A glycine sits within this site on single-stranded DNA-binding protein, leaving a gap among the side chains of the surrounding strands. The starting design is a 67-residue minibinder that meets the site with two helices.

Target sequence: MSTIKNHVQLIGNVGQKPIITNLENDKKVARLSLATNENYKNNKGEKQTDTNWHSIVAWGKIEGIIEEFVYQGKKIGIAGKLKTRNYESKGGEKQYVTEIIVNEILLLKGNSNK

Starting design: SLAHILAVERFMRNLHANFMAELRELQAQGDSAEIRLEIEFLRMNYEAGMQILMDEYASSMREYLAQ

The two are predicted to dock like this:
């Protein structure tokens, strides 16, 4: 039995406008990509930034918040858990994707006064 | 809102706890040049994230206290 905690917390910027999909029984899902920037120094001592993209999925209350308030480029914080699922690609091959299922979102202000 | 301030605080606590756990794990791997660089990397990114949250906390607290 694994004792590893399945908890992810990210702060970053939303990529494209979130995609809202309507499902049966008035359920909705929000999907978006989130860019996080990580700083490091290369072997020449120069500061570099590495950008990583994360697949974000939200249901219920969090989906509603995303649908109403989240737009392309917005800075947000999210907390949730990793979940790997599979699907069949257009070419018929099994594909695996790791998504973050969000259970908490922070709507962060950009440049706020002081 | 108070709920937002509490959420920011939760994010801050989680960020700090994760930083401490990752730092401890790196230190347990030894004291090499590679480990020291990883620790520097970890600290830089922790400080950047914490600054964002601290700014949000201060801004939200100002709004809350002004109502």
């Amino acid at each position: 039995m694994s004792t590893i905690k399945n908890h992810v917390q990210l702060i970053g910027n939303v990529g494209q406008k979130p995609i809202i999909t309507n499902l049966e029984n008035d359920k909705k899902v929000a999907r978006l990509s989130l860019a996080t920037n990580e700083n490091y120094k290369n072997n020449k001592g120069e500061k570099q930034t590495d950008t990583n993209w994360h697949s974000i999925v939200a249901w219920g209350k969090i989906e509603g918040i995303i649908e109403e308030f989240v737009y392309q480029g917005k800075k947000i914080g999210i907390a949730g858990k990793l979940k790997t699922r599979n699907y069949e690609s257009k070419g018929g091959e099994k594909q695996y994707v790791t998504e973050i299922i969000v259970n908490e979102i922070l709507l962060l202000k950009g440049n706020s006064n002081k | 809102s108070l709920a937002h301030i509490l959420a920011v605080e939760r994010f801050m606590r989680n960020l700090h706890a994760n930083f401490m756990a990752e730092l401890r794990e790196l230190q347990a791997q030894g004291d090499s040049a590679e480990i020291r660089l990883e620790i520097e990397f970890l600290r830089m990114n922790y400080e950047a994230g914490m600054q964002i949250l601290m700014d949000e906390y201060a801004s939200s607290m100002r709004e809350y206290l002004a109502q």

Every structure and outcome here comes from computer prediction, with nothing measured in an assay. Each candidate is made from the best design so far and compared with it.

## Candidate 1: S59E

Binder S59, on helix 2, hydrogen-bonds to the target's loop residue K109. Does S59E help or hurt predicted binding?

Result: Neither. Glutamate rests against K109 without the hydrogen bond, apparently an even trade. The starting design stays.

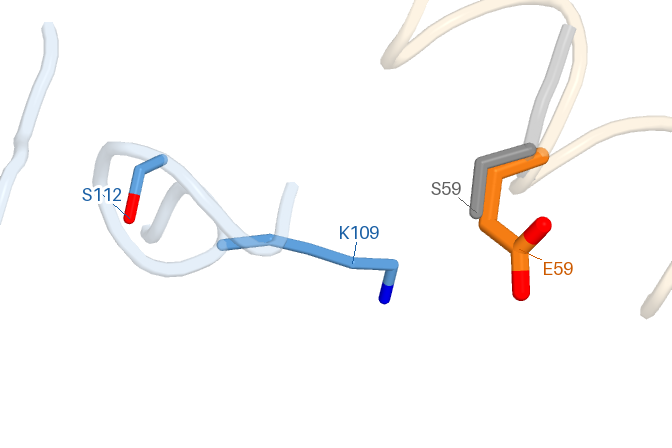
S59E beside target K109 and S112, with the old side chain gray, the new one orange and target residues blue. These views use one predicted model apiece and draw its polar contacts as dashes; only those that persist from model to model count as bonds in the text.

## Candidate 2: E56F

Binder E56, on helix 2, touches target L108 and hydrogen-bonds to the backbone of K109. Should you prioritize E56F when choosing binders to make?

Result: No, predicted binding falls. Phenylalanine keeps only the L108 contact. Removing an acidic group beside a lysine is a likely cost, and E56 stays.

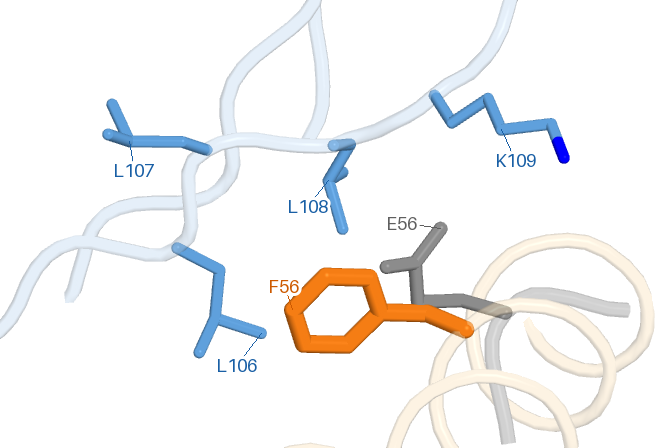
E56F with target L106, L107, L108 and K109.

## Candidate 3: F11H

Binder F11, on helix 1, lies against target Q9, G77, I78, A79, E104 and L106, and makes a backbone hydrogen bond with Q9. Is F11H predicted to bind more tightly or more loosely?

Result: Far more loosely, with no reliable placement of the binder. Histidine's smaller, polar ring probably covers the patch over G77 poorly.

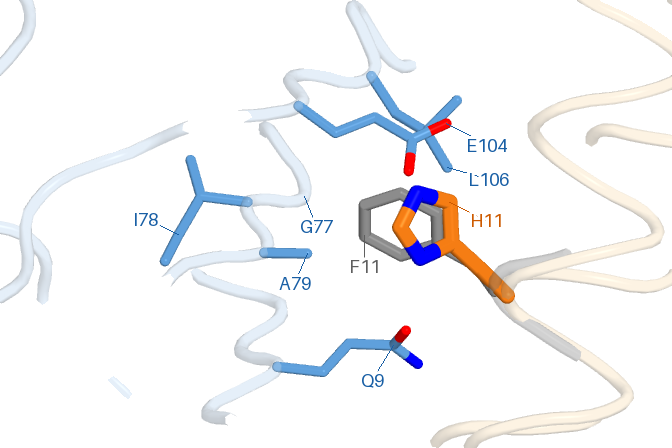
F11H, laid onto the earlier design's pose, with target Q9, G77, A79 and L106.

## Candidate 4: F11Q

Binder F11 therefore remains over target G77 and its neighbors. Does F11Q, with a flexible amide, help or hurt?

Result: It hurts predicted binding greatly, and the binder's position becomes uncertain. Glutamine offers length but no flat nonpolar face, which this patch seems to need.

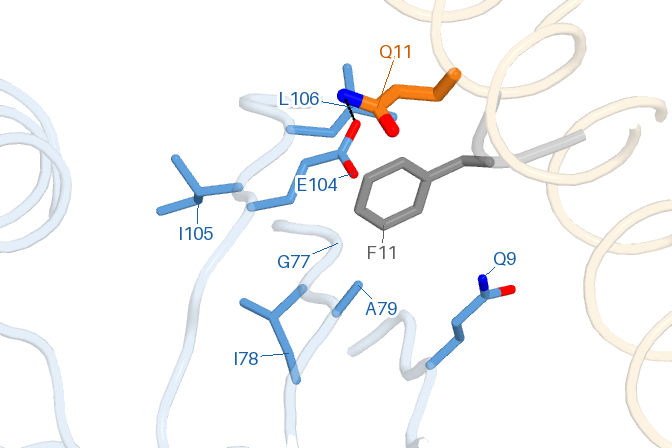
F11Q with target Q9, G77, A79 and L106.

## Candidate 5: F11A

F11A trims the binder ring that spans target G77, A79 and L106 to a methyl group. Does it deserve priority?

Result: No, predicted binding drops steeply, again without a trustworthy pose. Alanine is nonpolar but presumably too small to fill the space above the glycine.

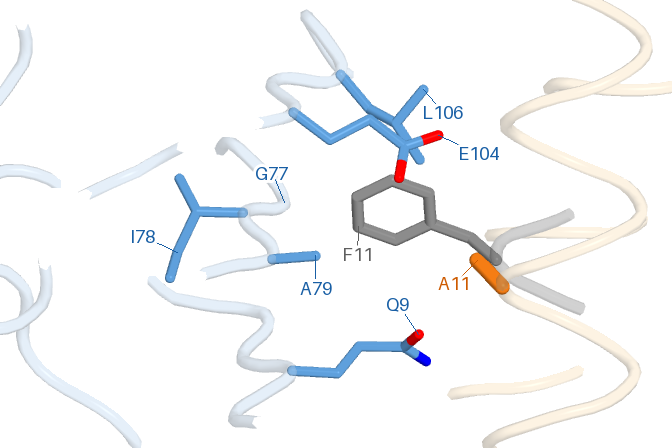
F11A with target Q9, G77, A79 and L106.

## Candidate 6: E56D

E56D shortens the binder acid that touches target L108 and bonds to the K109 backbone. Is the modelled binding tighter or looser?

Result: Neither; it is about the same. Aspartate, like phenylalanine, keeps L108 and loses the hydrogen bond. Since only phenylalanine suffers, negative charge may matter more than that bond. E56 stays.

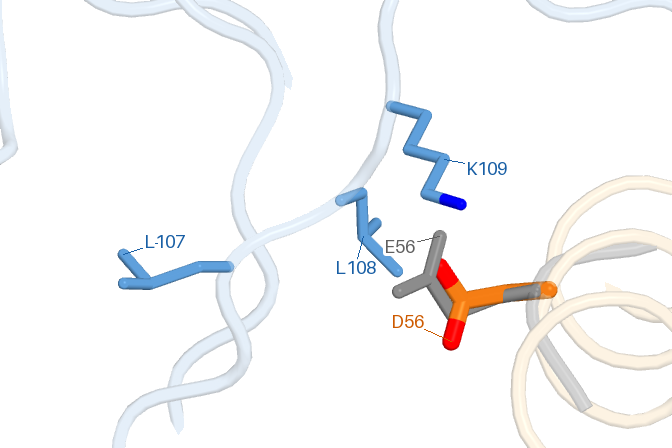
E56D with target L107, L108 and K109.

## Candidate 7: F41E

Binder F41, on helix 2, rests on the target strand running through E38, N39 and Y40. Does F41E help or hurt?

Result: It helps predicted binding. Glutamate touches only Y40. Elsewhere, binder H4 gains contact with target L106, while binder F11 loses A79. An acid may suit a strand that also carries target K41, but the new residue forms no salt bridge, so the contacts leave the gain unexplained. F41E is carried forward.

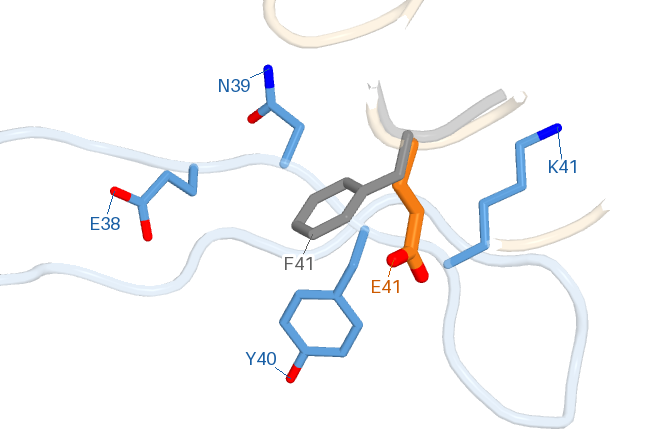
F41E with target E38, N39, Y40 and K41.

## Candidate 8: E56F with F41E in place

Binder E56 now forms a salt bridge with target K109, alongside its backbone bond and L108 contact. Should you prioritize E56F in this setting?

Result: No, computed binding falls. Only its L108 contact survives, and binder H4 and M44 lose touch with target L106 and Y40, respectively. Lost charge pairing is again a plausible cause, and E56 stays.

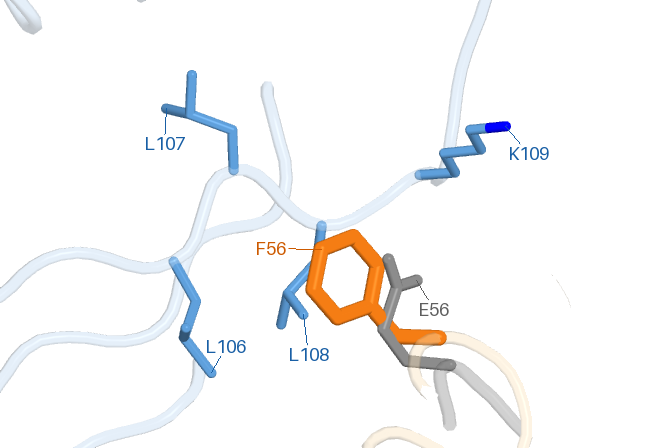
E56F with target L106, L107, L108 and K109.

## Candidate 9: F11N

Binder F11 currently covers target Q9, G77, I78, E104 and L106, with its backbone bond to Q9 intact. Is F11N expected to bind more tightly or more loosely?

Result: Far more loosely, and no dependable pose emerges. Short and polar, asparagine probably combines the drawbacks of alanine and glutamine.

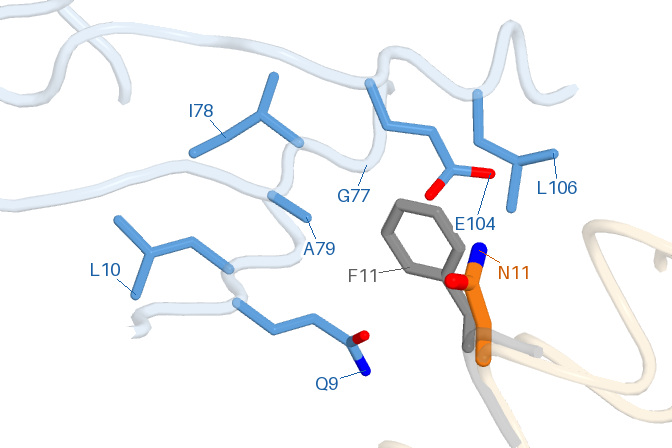
F11N, laid onto the earlier design's pose, with target Q9, G77, A79 and L106.

## Candidate 10: N14R

Binder N14, a turn along helix 1 from F11, hydrogen-bonds to target Q9. Does N14R help or hurt?

Result: It helps predicted binding. Arginine keeps a hydrogen bond to Q9, lies against target H7 and Q9, and forms a salt bridge with target E104. Its reach and positive charge likely let it add contacts without giving up the existing one. N14R joins F41E in the best design so far.

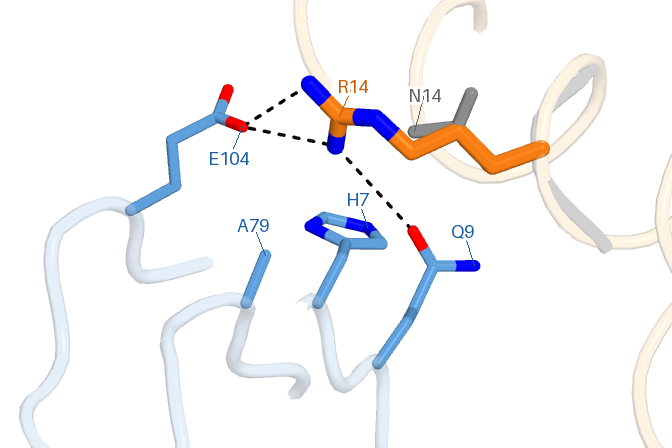
N14R with target H7, Q9, A79 and E104.

## Candidate 11: H4T

Binder H4, near the start of helix 1, leans on target L106. Is H4T worth prioritizing?

Result: No, predicted binding falls. Threonine makes no lasting contact with the target, probably because it is too short to reach the leucine. H4 stays.

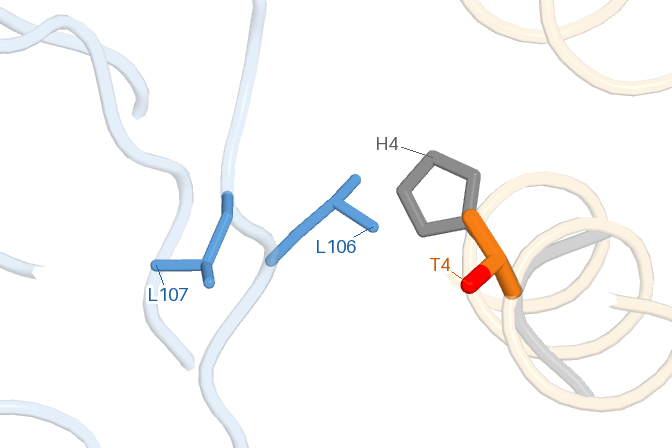
H4T with target L106 and L107.

## Candidate 12: A17V

Binder A17, on helix 1, has no consistent contact with the target. Does A17V make the modelled binding tighter or looser?

Result: Neither; it is about equal. Valine also stays clear of the target, so its extra bulk seems to have nothing to engage. A17 stays.

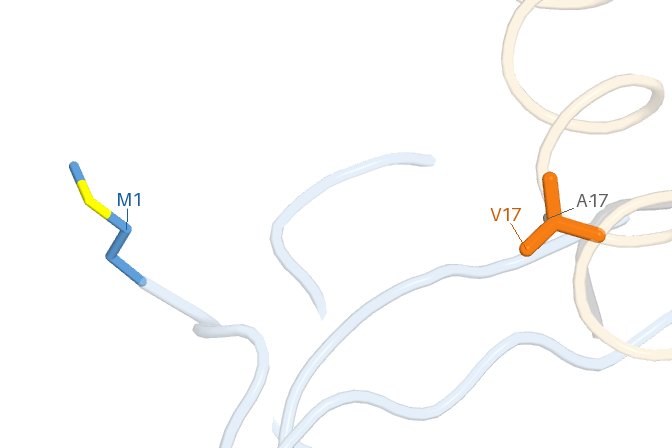
A17V with target M1.

## Candidate 13: S59D

Binder S59 still hydrogen-bonds to target K109. Does S59D, a short acid, help or hurt predicted binding?

Result: Neither. Aspartate only grazes K109. Its charge may offset the lost bond, or that bond may contribute little. S59 stays.

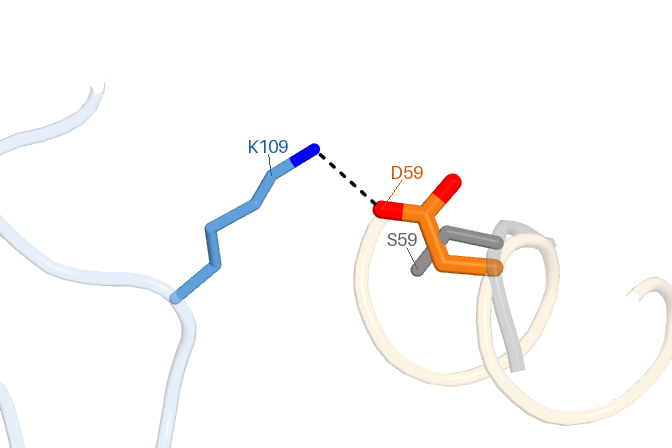
S59D with target K109.

## Candidate 14: D55E

Binder D55, on helix 2, makes no regular contact with the target. Should you prioritize the longer acid of D55E?

Result: There is no particular reason to, as predicted binding is essentially unchanged. Glutamate finds no steady partner either. Binder I52 gains contact with target K75, without evident benefit, and D55 stays.

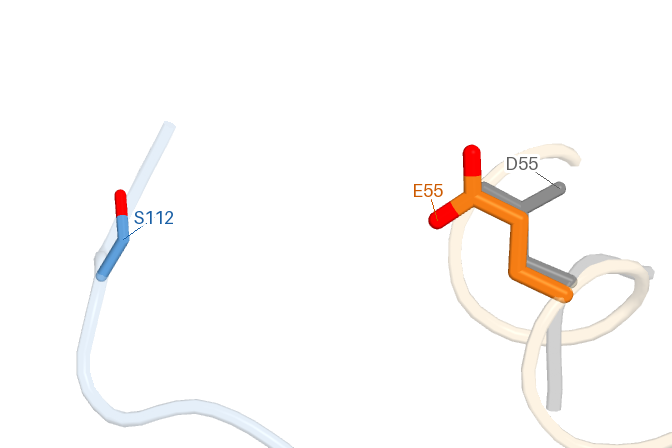
D55E with target S112.

## Candidate 15: F11Y

In the best design so far, binder F11 touches target Q9, G77, I78, A79, E104 and L106. F11Y adds a hydroxyl to its ring. Is predicted binding tighter or looser?

Result: Far looser. Tyrosine keeps the backbone bond to Q9 and adds a hydrogen bond to the A79 backbone, but no longer packs against A79 or E104. Binder R14 also loses target H7. The hydroxyl may crowd a snug space or be costly to bury, outweighing the new bond. F11 stays.

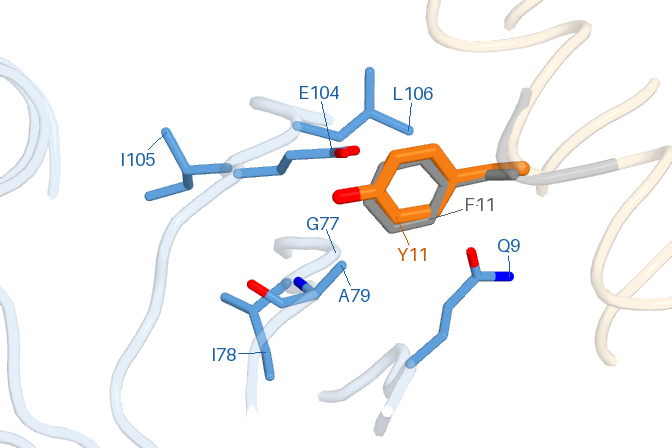
F11Y with target Q9, G77, A79, E104 and L106.

## Candidate 16: S59E with F41E and N14R in place

Binder S59 retains its hydrogen bond to target K109. Does S59E help or hurt predicted binding here?

Result: Neither. Glutamate again touches K109 without bonding to it. Serine and both acids fare alike, suggesting a tolerant position, and S59 stays.

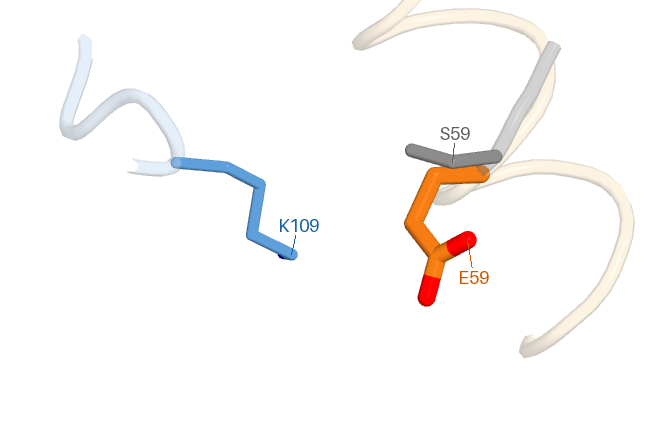
S59E with target K109.

## Candidate 17: L53V

Binder L53, on helix 2, sits against target I11. Should you prioritize the shorter, branched side chain of L53V?

Result: No, predicted binding falls. Valine only brushes target I11 and L106. Helix 1 contacts shift too: binder F11 gains target I11 but loses E104, binder L15 touches Q9 and makes a backbone bond with it, and binder R14 loses its Q9 hydrogen bond. Leucine's reach probably helps seat both helices, and L53 stays.

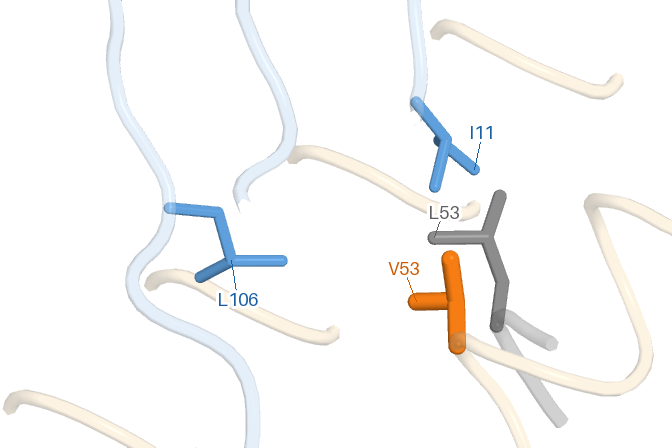
L53V with target I11 and L106.

## What this target wants

The best design overall carries F41E and N14R. It is predicted to bind far better than the starting design, with a confidently modelled interface.

Final design: SLAHILAVERFMRRLHANFMAELRELQAQGDSAEIRLEIEELRMNYEAGMQILMDEYASSMREYLAQ

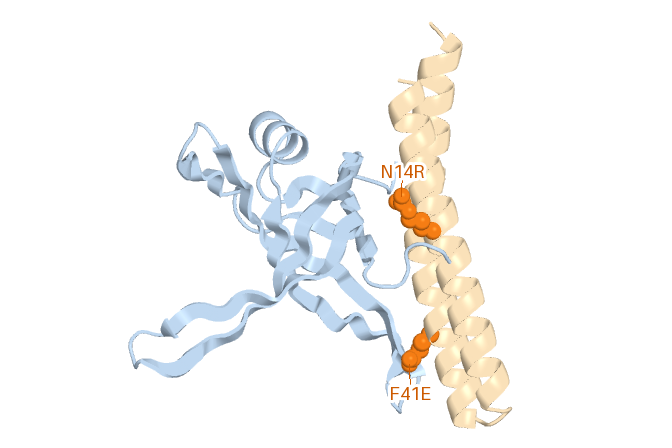
The final complex, with the target pale blue, the binder pale orange and side chains that differ from the start as orange spheres.

Above all, the predictions favor phenylalanine at binder position 11, over target G77 and between Q9, A79 and L106. Smaller or more polar replacements fare far worse, even tyrosine. Nearby, they favor arginine at binder position 14 to reach target Q9 and E104, histidine over threonine at position 4 against target L106, and leucine over valine at position 53 against target I11.

On helix 2, the predictions favor glutamate over phenylalanine at position 41, beside target Y40, and either acid at position 56, near target K109. The changes tried at binder positions 17, 55 and 59 make little difference. Binder V8, R10, E40, M44, N45 and I52 also contact the target, but their preferences are untested.

The changes to avoid, by these predictions, are those that disturb the ring over the glycine, shorten the side chains reaching target L106 and I11, or swap the acid near K109 for an aromatic ring.